Mutations in a nanobody designed against a Thermotogota cupin

The target was a cupin type-2 domain-containing protein from Thermotogota, possibly represented here by just one domain.

Target sequence: MKKVNMKELPVIFQKEGIKAKRIYDREAAQANIITIEPGYTLPLHTVPVDIFMFVLEGKGRFTIGDECFELTKHELIEGPKDVPHGIENTGNDPLKVLVVKTPRG

Starting nanobody sequence: EVQLLESGGGLVQPGGSLRLSCAASGRTDSIFAMGWFRQAPGKGREFVATILWRSGYPYYGDSVKGRFTISRDNSKNTAYLQMNSLRAEDTAVYYCAALGPGSGSLRKEEGYDYWGQGTQVTVSS

Predicted starting complex, target first:
């Protein structure tokens, strides 16, 4: 078993104030850290598996289907499979969100 | 505070089209979504459509899906509702509404913080 430090991991996606690092990738689960700069939005999209999202830093507005929720540090929200979800950074600091797919899909 | 100024209502024949506009002013940086509800004579207020402000993702009520299109122009702080294939059942007062900060349902009127004055749409022969 090896410890993973996200600071040493490569960015696997970067576009318009949004970047992602993959911190765990197994058949049973895939975990990414998504960083969204102030004023930027991860657009609504679907994934074919259930996910959960956990706020590590900052605050944001999460849209799940036709409901919206404001979340801050240490709050969790689920994203059911095939339900559109998106994230807007509503704060003045970077928003960091742990996003976990179970299974990896 | 956010103020909503509506326009574009009127009288139209069945099968016709109308375009509603809703221009926002004031603290528009707090708007999360903007859309329309409508109230027909003798009925309660019904969700019509809303659009997420930054992403442009639209939501539609079942009765208008496929006939109405919502859009927005962020540079003008204005939302638009294109209403095609209008029917007598579309006759109502249409209210522009904006959802501000916090949690809520995009399809329910109690989630919306700001409201326009309403504009009459009448579909009649």
């Amino acid at each position: 078993m090896k410890k993973v430090n996200m600071k040493e991991l490569p960015v696997i996606f970067q576009k318009e104030g949004i970047k992602a690092k993959r911190i765990y990738d197994r058949e049973a689960a895939q975990a990414n850290i998504i960083t969204i700069e102030p004023g930027y939005t991860l657009p609504l999209h679907t994934v074919p598996v259930d996910i959960f999202m956990f706020v590590l830093e900052g605050k944001g507005r999460f849209t799940i289907g036709d409901e919206c929720f404001e979340l801050t540090k240490h709050e969790l929200i689920e994203g059911p499979k095939d339900v559109p979800h998106g994230i807007e950074n509503t704060g003045n600091d970077p928003l960091k969100v742990l996003v976990v797919k179970t299974p990896r899909g | 505070e956010v103020q909503l100024l509506e326009s574009g209502g009127g009288l139209v024949q069945p099968g016709g089209s109308l375009r509603l506009s809703c221009a926002a002013s004031g603290r528009t940086d707090s708007i999360f979504a903007m859309g329309w509800f409508r109230q027909a004579p003798g009925k309660g207020r019904e969700f019509v459509a809303t659009i997420l402000w930054r992403s442009g993702y639209p939501y539609y009520g079942d009765s208008v899906k496929g006939r109405f299109t919502i859009s927005r122009d962020n540079s003008k702080n204005t939302a638009y509702l294109q209403m095609n294939s209008l029917r007598a059942e579309d006759t109502a007062v249409y209210y522009c509404a904006a959802l501000g900060p916090g949690s809520g349902s995009l399809r329910k009127e109690e989630g919306y913080d700001y409201w326009g004055q309403g504009t009459q749409v009448t579909v009649s022969s």

The site comprised the target's strand residues G39, Y40, T41, R61, T63, E67 to E70 and E88, and its loop residues P43, L44, G65, D66 and P84. The nanobody's CDR2 lay against G39, L44, G65, D66, P84 and E88, while CDR3 followed the stretch from D66 to E70 and CDR1 met R61 and C68. Numbering runs sequentially along each chain, with no antibody scheme applied.

Nothing was measured in the laboratory: all structures and effects on binding were computed. Each design was compared with the baseline, the best design up to that point.

1. L52->M/P101->Y was predicted to impair binding severely. In the baseline, L52 of CDR2 rested against the target's L44, and P101 of CDR3 only grazed the target's R61. The variant could not be placed reliably on the target. Exchanging a branched side chain for flexible methionine may have loosened a hydrophobic contact, or losing proline may have relaxed CDR3, but the effects could not be separated.

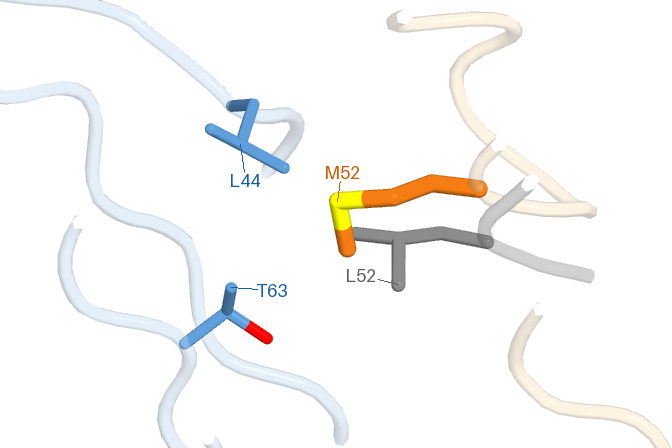
The L52->M mutation beside target residues L44 and T63, with the old side chain in gray, the new one in orange and the target's residues in blue. Only one of the repeated predictions is pictured each time, with dashes for its possible hydrogen bonds; some don't hold up in repeat predictions, and the text doesn't count them.

2. With L52->F/G104->S, predicted binding diminished sharply, and no dependable complex emerged. G104 in CDR3 had been hydrogen-bonded, backbone to backbone, with the target's C68. Such pairing can require a conformation or close approach that only glycine allows, although a phenyl ring crowding the target's L44 was also a possible cause.

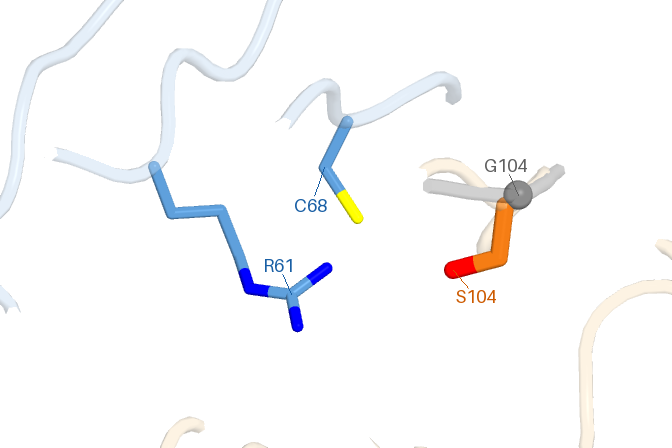
The G104->S mutation with target residues R61 and C68.

3. Y57->N/G100->L was predicted to impair binding greatly. Y57 of CDR2 had covered the target's L44 and P84, and the backbone of G100 in CDR3 had hydrogen-bonded to the target's R61. The new binding mode was uncertain. Small, polar asparagine would be a poor substitute for a ring on that nonpolar patch, and leucine may have been too bulky near R61.

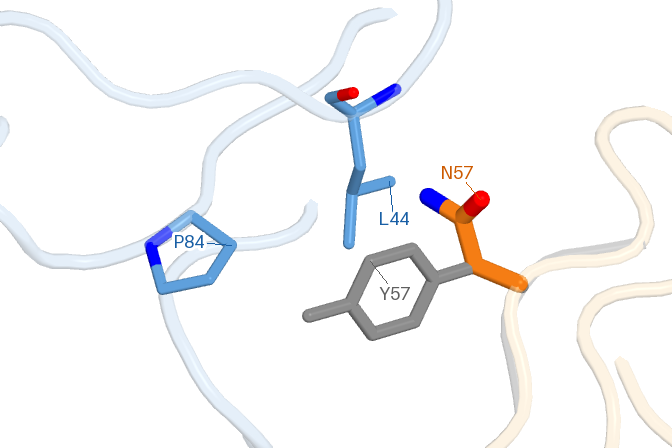
The Y57->N mutation near target residues L44 and P84, with the variant laid onto the earlier design's pose.

4. S55->D/S105->R was predicted to improve binding, and this design became the baseline. In CDR2, S55 had made no lasting contact, whereas D55 lay against the target's P43 and hydrogen-bonded to the backbone of L44. In CDR3, S105 had only brushed the target's D66 and E67, whereas R105 formed a salt bridge with E67. A carboxylate suits an exposed backbone amide and arginine suits an acidic surface, so either mutation could have contributed.

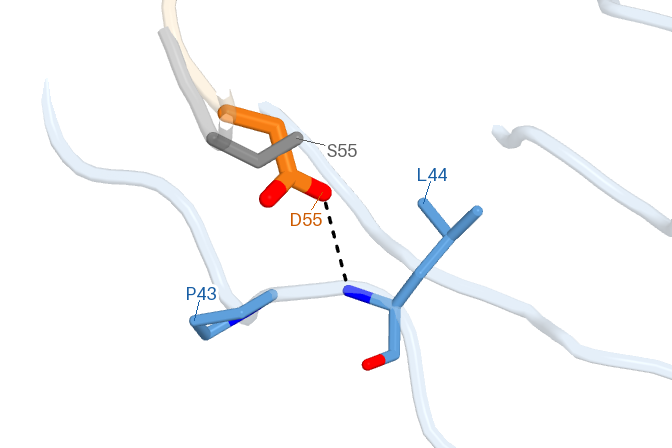
The S55->D mutation with target residues P43 and L44.

5. D29->S/S103->E was predicted to boost binding, and both mutations were carried forward. Position 29 in CDR1 had no stable contact before or after. In CDR3, E103 kept serine's hydrogen bond to the backbone of the target's E70 and added packing against F69 and E70. The longer side chain may have covered enough surface to offset the nearby like charge, though an indirect effect of S29 could not be excluded.

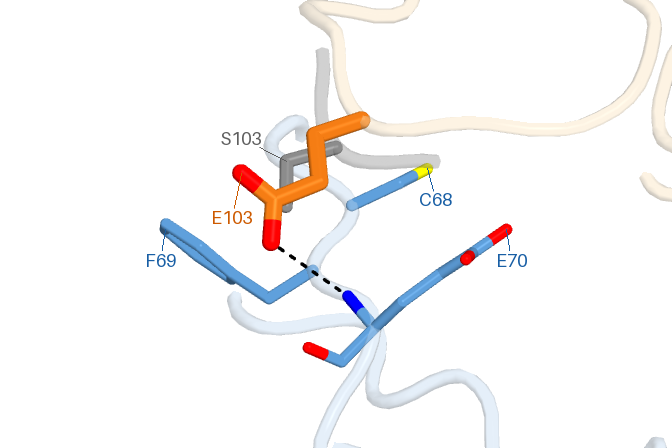
The S103->E mutation with target residues C68, F69 and E70.

6. A large loss of binding was predicted for D55->M/Y59->W. Methionine reached the target's T41, L44, G86 and I87 but gave up the P43 contact and the hydrogen bond to L44. Tryptophan, also in CDR2, still lay on the target's G65 and D66 but lacked tyrosine's hydrogen bond to the G65 backbone. The nanobody's Y57 also left P84, and its E103 stopped packing against E70. Added nonpolar surface apparently did not compensate for these losses.

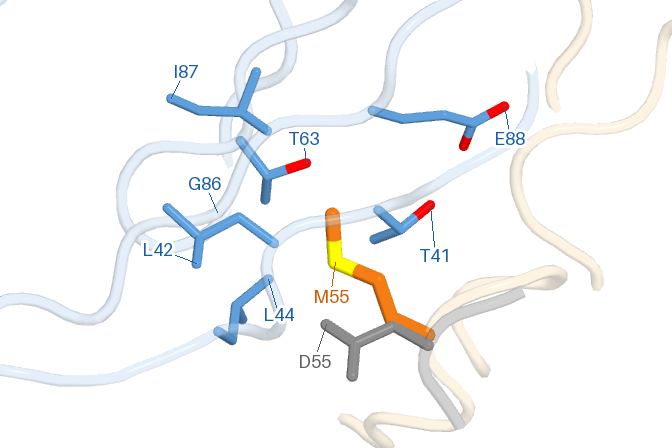
The D55->M mutation among target residues including T41, L44, G86 and I87.

7. D55->S/E103->S, which restored the starting serines, was predicted to diminish binding. S55 lost hold of the target's P43 and L44, and S103 touched F69 but no longer engaged E70. The nanobody's Y57 again came away from P84. This supported the value of at least one of the acidic side chains, without showing which.

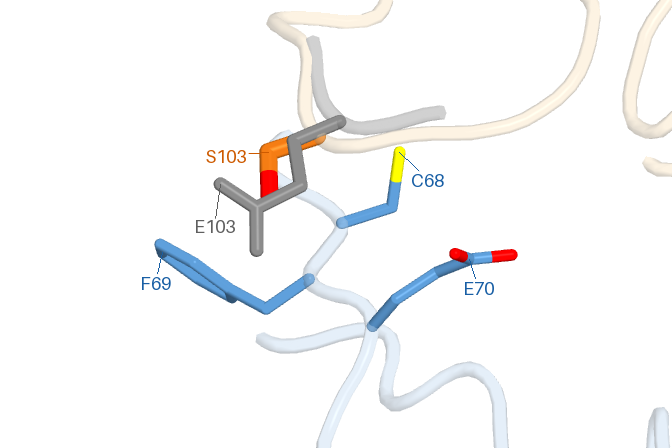
The E103->S mutation with target residues C68, F69 and E70.

8. E103->L/L106->F was predicted to impair binding markedly. Leucine at 103 retained the target's F69 but lost both the packing and the hydrogen bond at E70. Phenylalanine at 106, also in CDR3, preserved the backbone pairing with the target's D66 and the packing on D66 and C68, and extended to T63 and E67. The missing polar link may have been responsible, or the ring may have fitted poorly despite its wider reach.

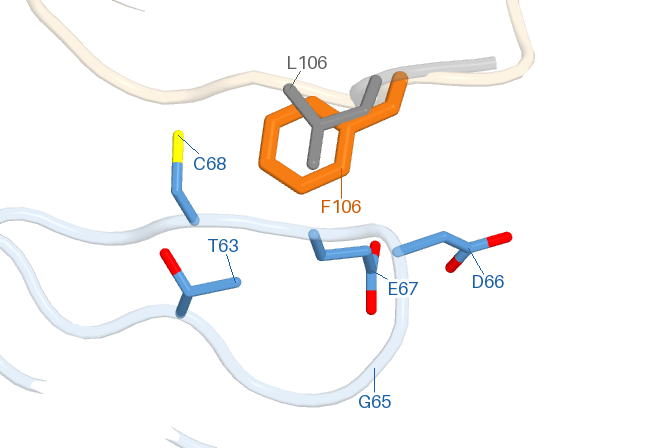
The L106->F mutation with target residues T63 and G65 to C68.

9. For F32->M/L106->A, the prediction was greatly diminished binding. F32 of CDR1 had lain against the target's R61, C68 and E88, and L106 against D66 and C68. The variant found no convincing orientation. Removing a flat ring and shortening a leucine probably took away support on the surface around C68.

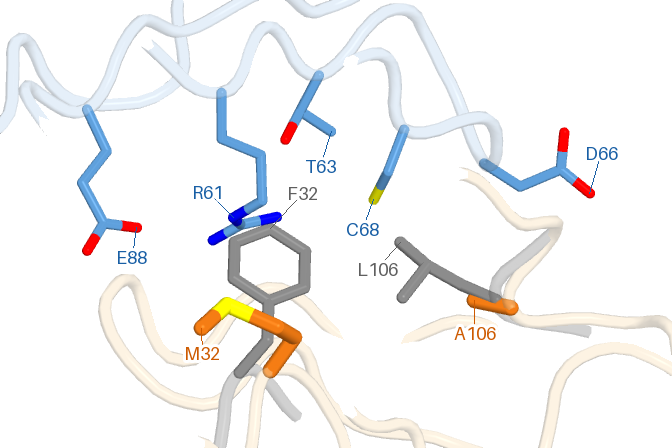
The F32->M and L106->A mutations with target residues R61, T63, D66, C68 and E88.

10. P101->Y/L106->H was predicted to impair binding heavily, and the complex was left undefined. P101 had made only glancing contact with the target's R61 and E70, so any contribution from it more likely lay in shaping CDR3. Histidine put a polar ring where leucine had fitted against the target's D66 and C68. Either could have unsettled the loop.

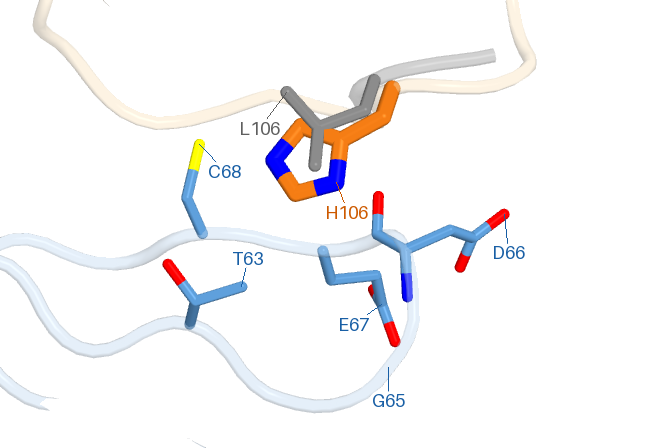
The L106->H mutation with target residues T63 and G65 to C68.

11. F32->D/Y59->H was predicted to diminish binding drastically, with no trustworthy placement on the target. Aspartate might in principle pair with the target's R61, but it replaced the ring covering C68 and introduced negative charge near E88. Histidine, being shorter than tyrosine, may have been unable to reach the target's G65 backbone.

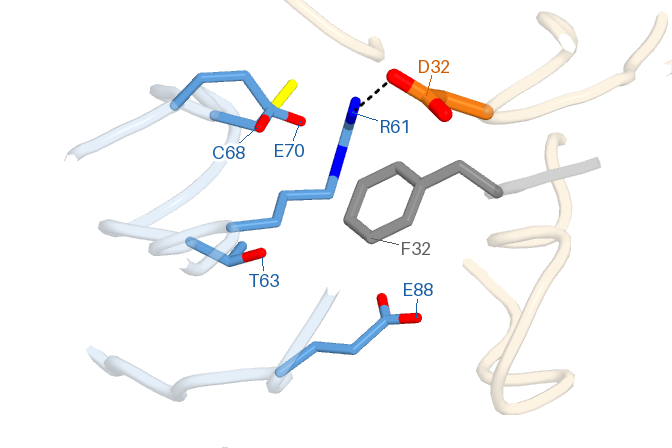
The F32->D mutation with target residues including R61, C68 and E88.

12. Y57->G alone was predicted to impair binding severely. Where tyrosine had covered the target's L44 and P84, glycine scarcely reached L44. The nanobody's D55 gained contact with T41 but lost its hydrogen bond to L44, its R54 stopped packing against G39, and its E103 lost the hydrogen bond to E70. This single mutation suggested that the ring both covered a nonpolar patch and held the wider interface in register.

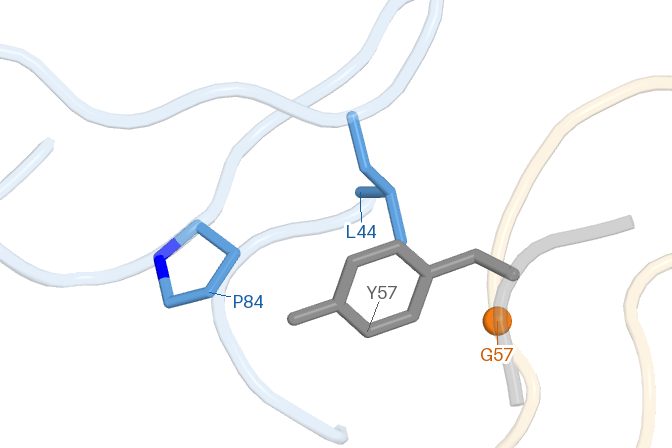
The Y57->G mutation with target residues L44 and P84.

13. Predicted binding fell steeply with Y57->I/P101->V, and the position of the nanobody became uncertain. Isoleucine kept position 57 hydrophobic but offered no broad, flat face for the target's L44 and P84. That reading agreed with the other substitutions there, although the loss of P101 may also have contributed.

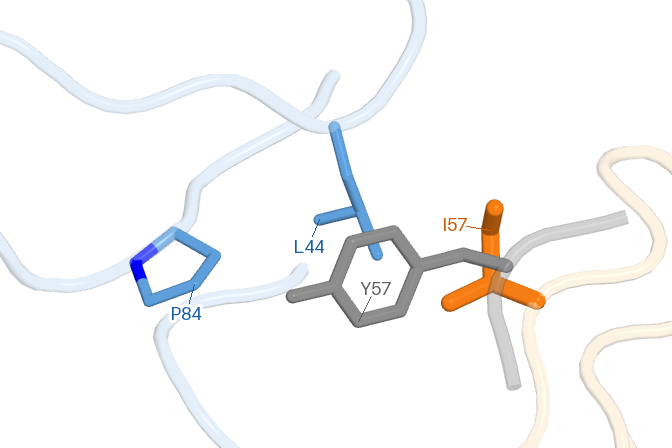
The Y57->I mutation with target residues L44 and P84.

14. G100->S/G102->L was predicted to leave binding essentially unchanged, and the baseline was retained. S100 kept the backbone hydrogen bond to the target's R61. L102 exchanged glycine's backbone hydrogen bonds with R61 and E70 for packing against E70 and T90, while the backbone of neighboring P101 took up a bond to R61. The nanobody's R54 lost its packing against G39 and E88. Gains and losses appeared to balance.

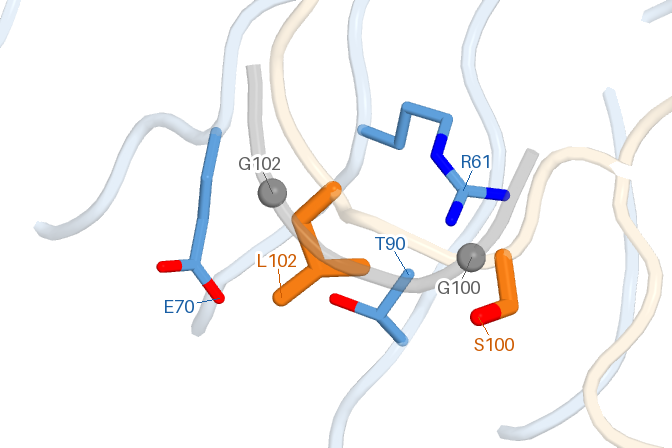
The G102->L and G100->S mutations with target residues R61, E70 and T90.

15. L99->F was predicted to improve binding and entered the baseline. At the start of CDR3, leucine had only skimmed the target's R61 and C68, whereas phenylalanine settled against C68. The nanobody's E103 also gained contact with C68, and its R105 with D66, while R107 gave up its salt bridge to D66. The ring probably filled spare room beside the cysteine, whose polarizable sulfur suits an aromatic neighbor.

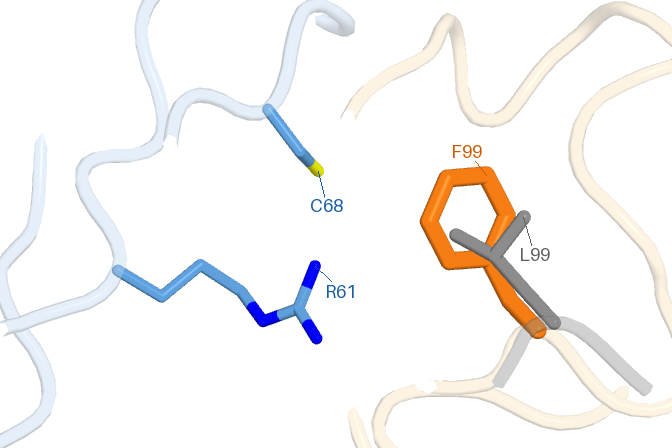
The L99->F mutation with target residues R61 and C68.

16. D55->S/R105->S was predicted to impair binding. S55 again lost the target's P43 and L44. R105, by then salt-bridged to both D66 and E67 of the target, gave way to a serine that hardly reached them. The nanobody's R107 recovered its salt bridge to D66, but this apparently did not make up the difference.

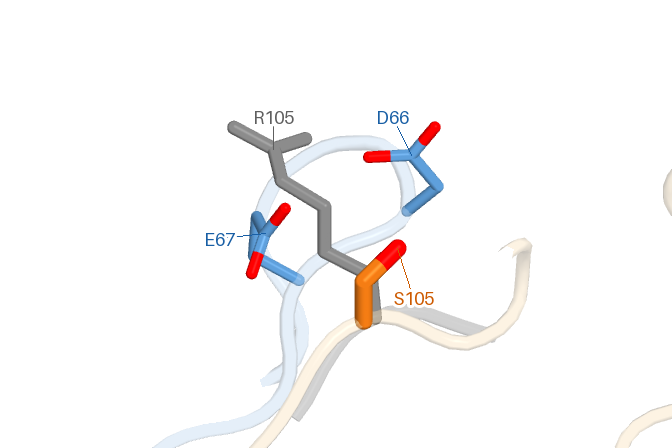
The R105->S mutation with target residues D66 and E67.

The best design overall was design 15, which carried D29->S/S55->D/L99->F/S103->E/S105->R. It was predicted to bind far better than the starting nanobody, and its interface was modelled with confidence.

Final nanobody sequence: EVQLLESGGGLVQPGGSLRLSCAASGRTSSIFAMGWFRQAPGKGREFVATILWRDGYPYYGDSVKGRFTISRDNSKNTAYLQMNSLRAEDTAVYYCAAFGPGEGRLRKEEGYDYWGQGTQVTVSS

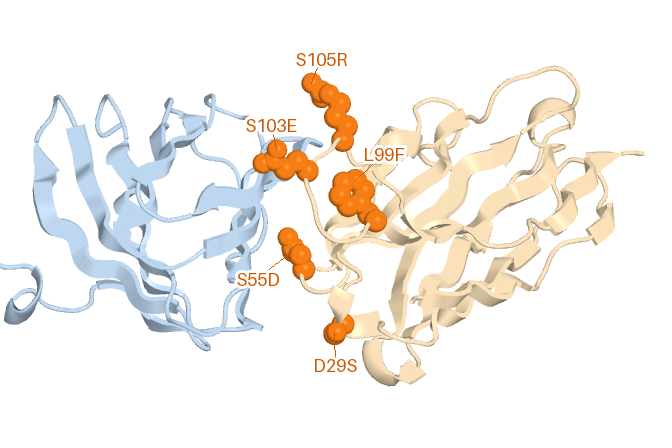
The final complex, with the target in pale blue, the nanobody in pale orange and the side chains that differ from the start as orange spheres.

The predictions favored a binder that covered the target's nonpolar patches while hydrogen-bonding to its exposed backbone. Over the target's L44 and P84, they favored tyrosine at 57, with L52 alongside. Around the target's C68, they favored phenylalanine at 99, with F32 and L106 retained. Only positions 57 and 99 were tested singly, so the other preferences were inferred from paired mutations and contacts.

Among polar groups, the favored arrangement placed the binder's D55 at the backbone of L44, Y59 at that of G65 and E103 at that of E70, with R105 facing acidic D66 and E67. The binder's G104 and L106 paired their backbones with C68 and D66, and its R54, never mutated, bonded to the backbone of G39. Positions 100 and 102 tolerated serine and leucine together, without gain.

The predictions argued against removing the ring at 57 and, less directly, against replacing F32, L52, P101, G104 or L106. They also disfavored trading a side chain's hydrogen bond for nonpolar bulk, even in designs where a new residue touched more of the target.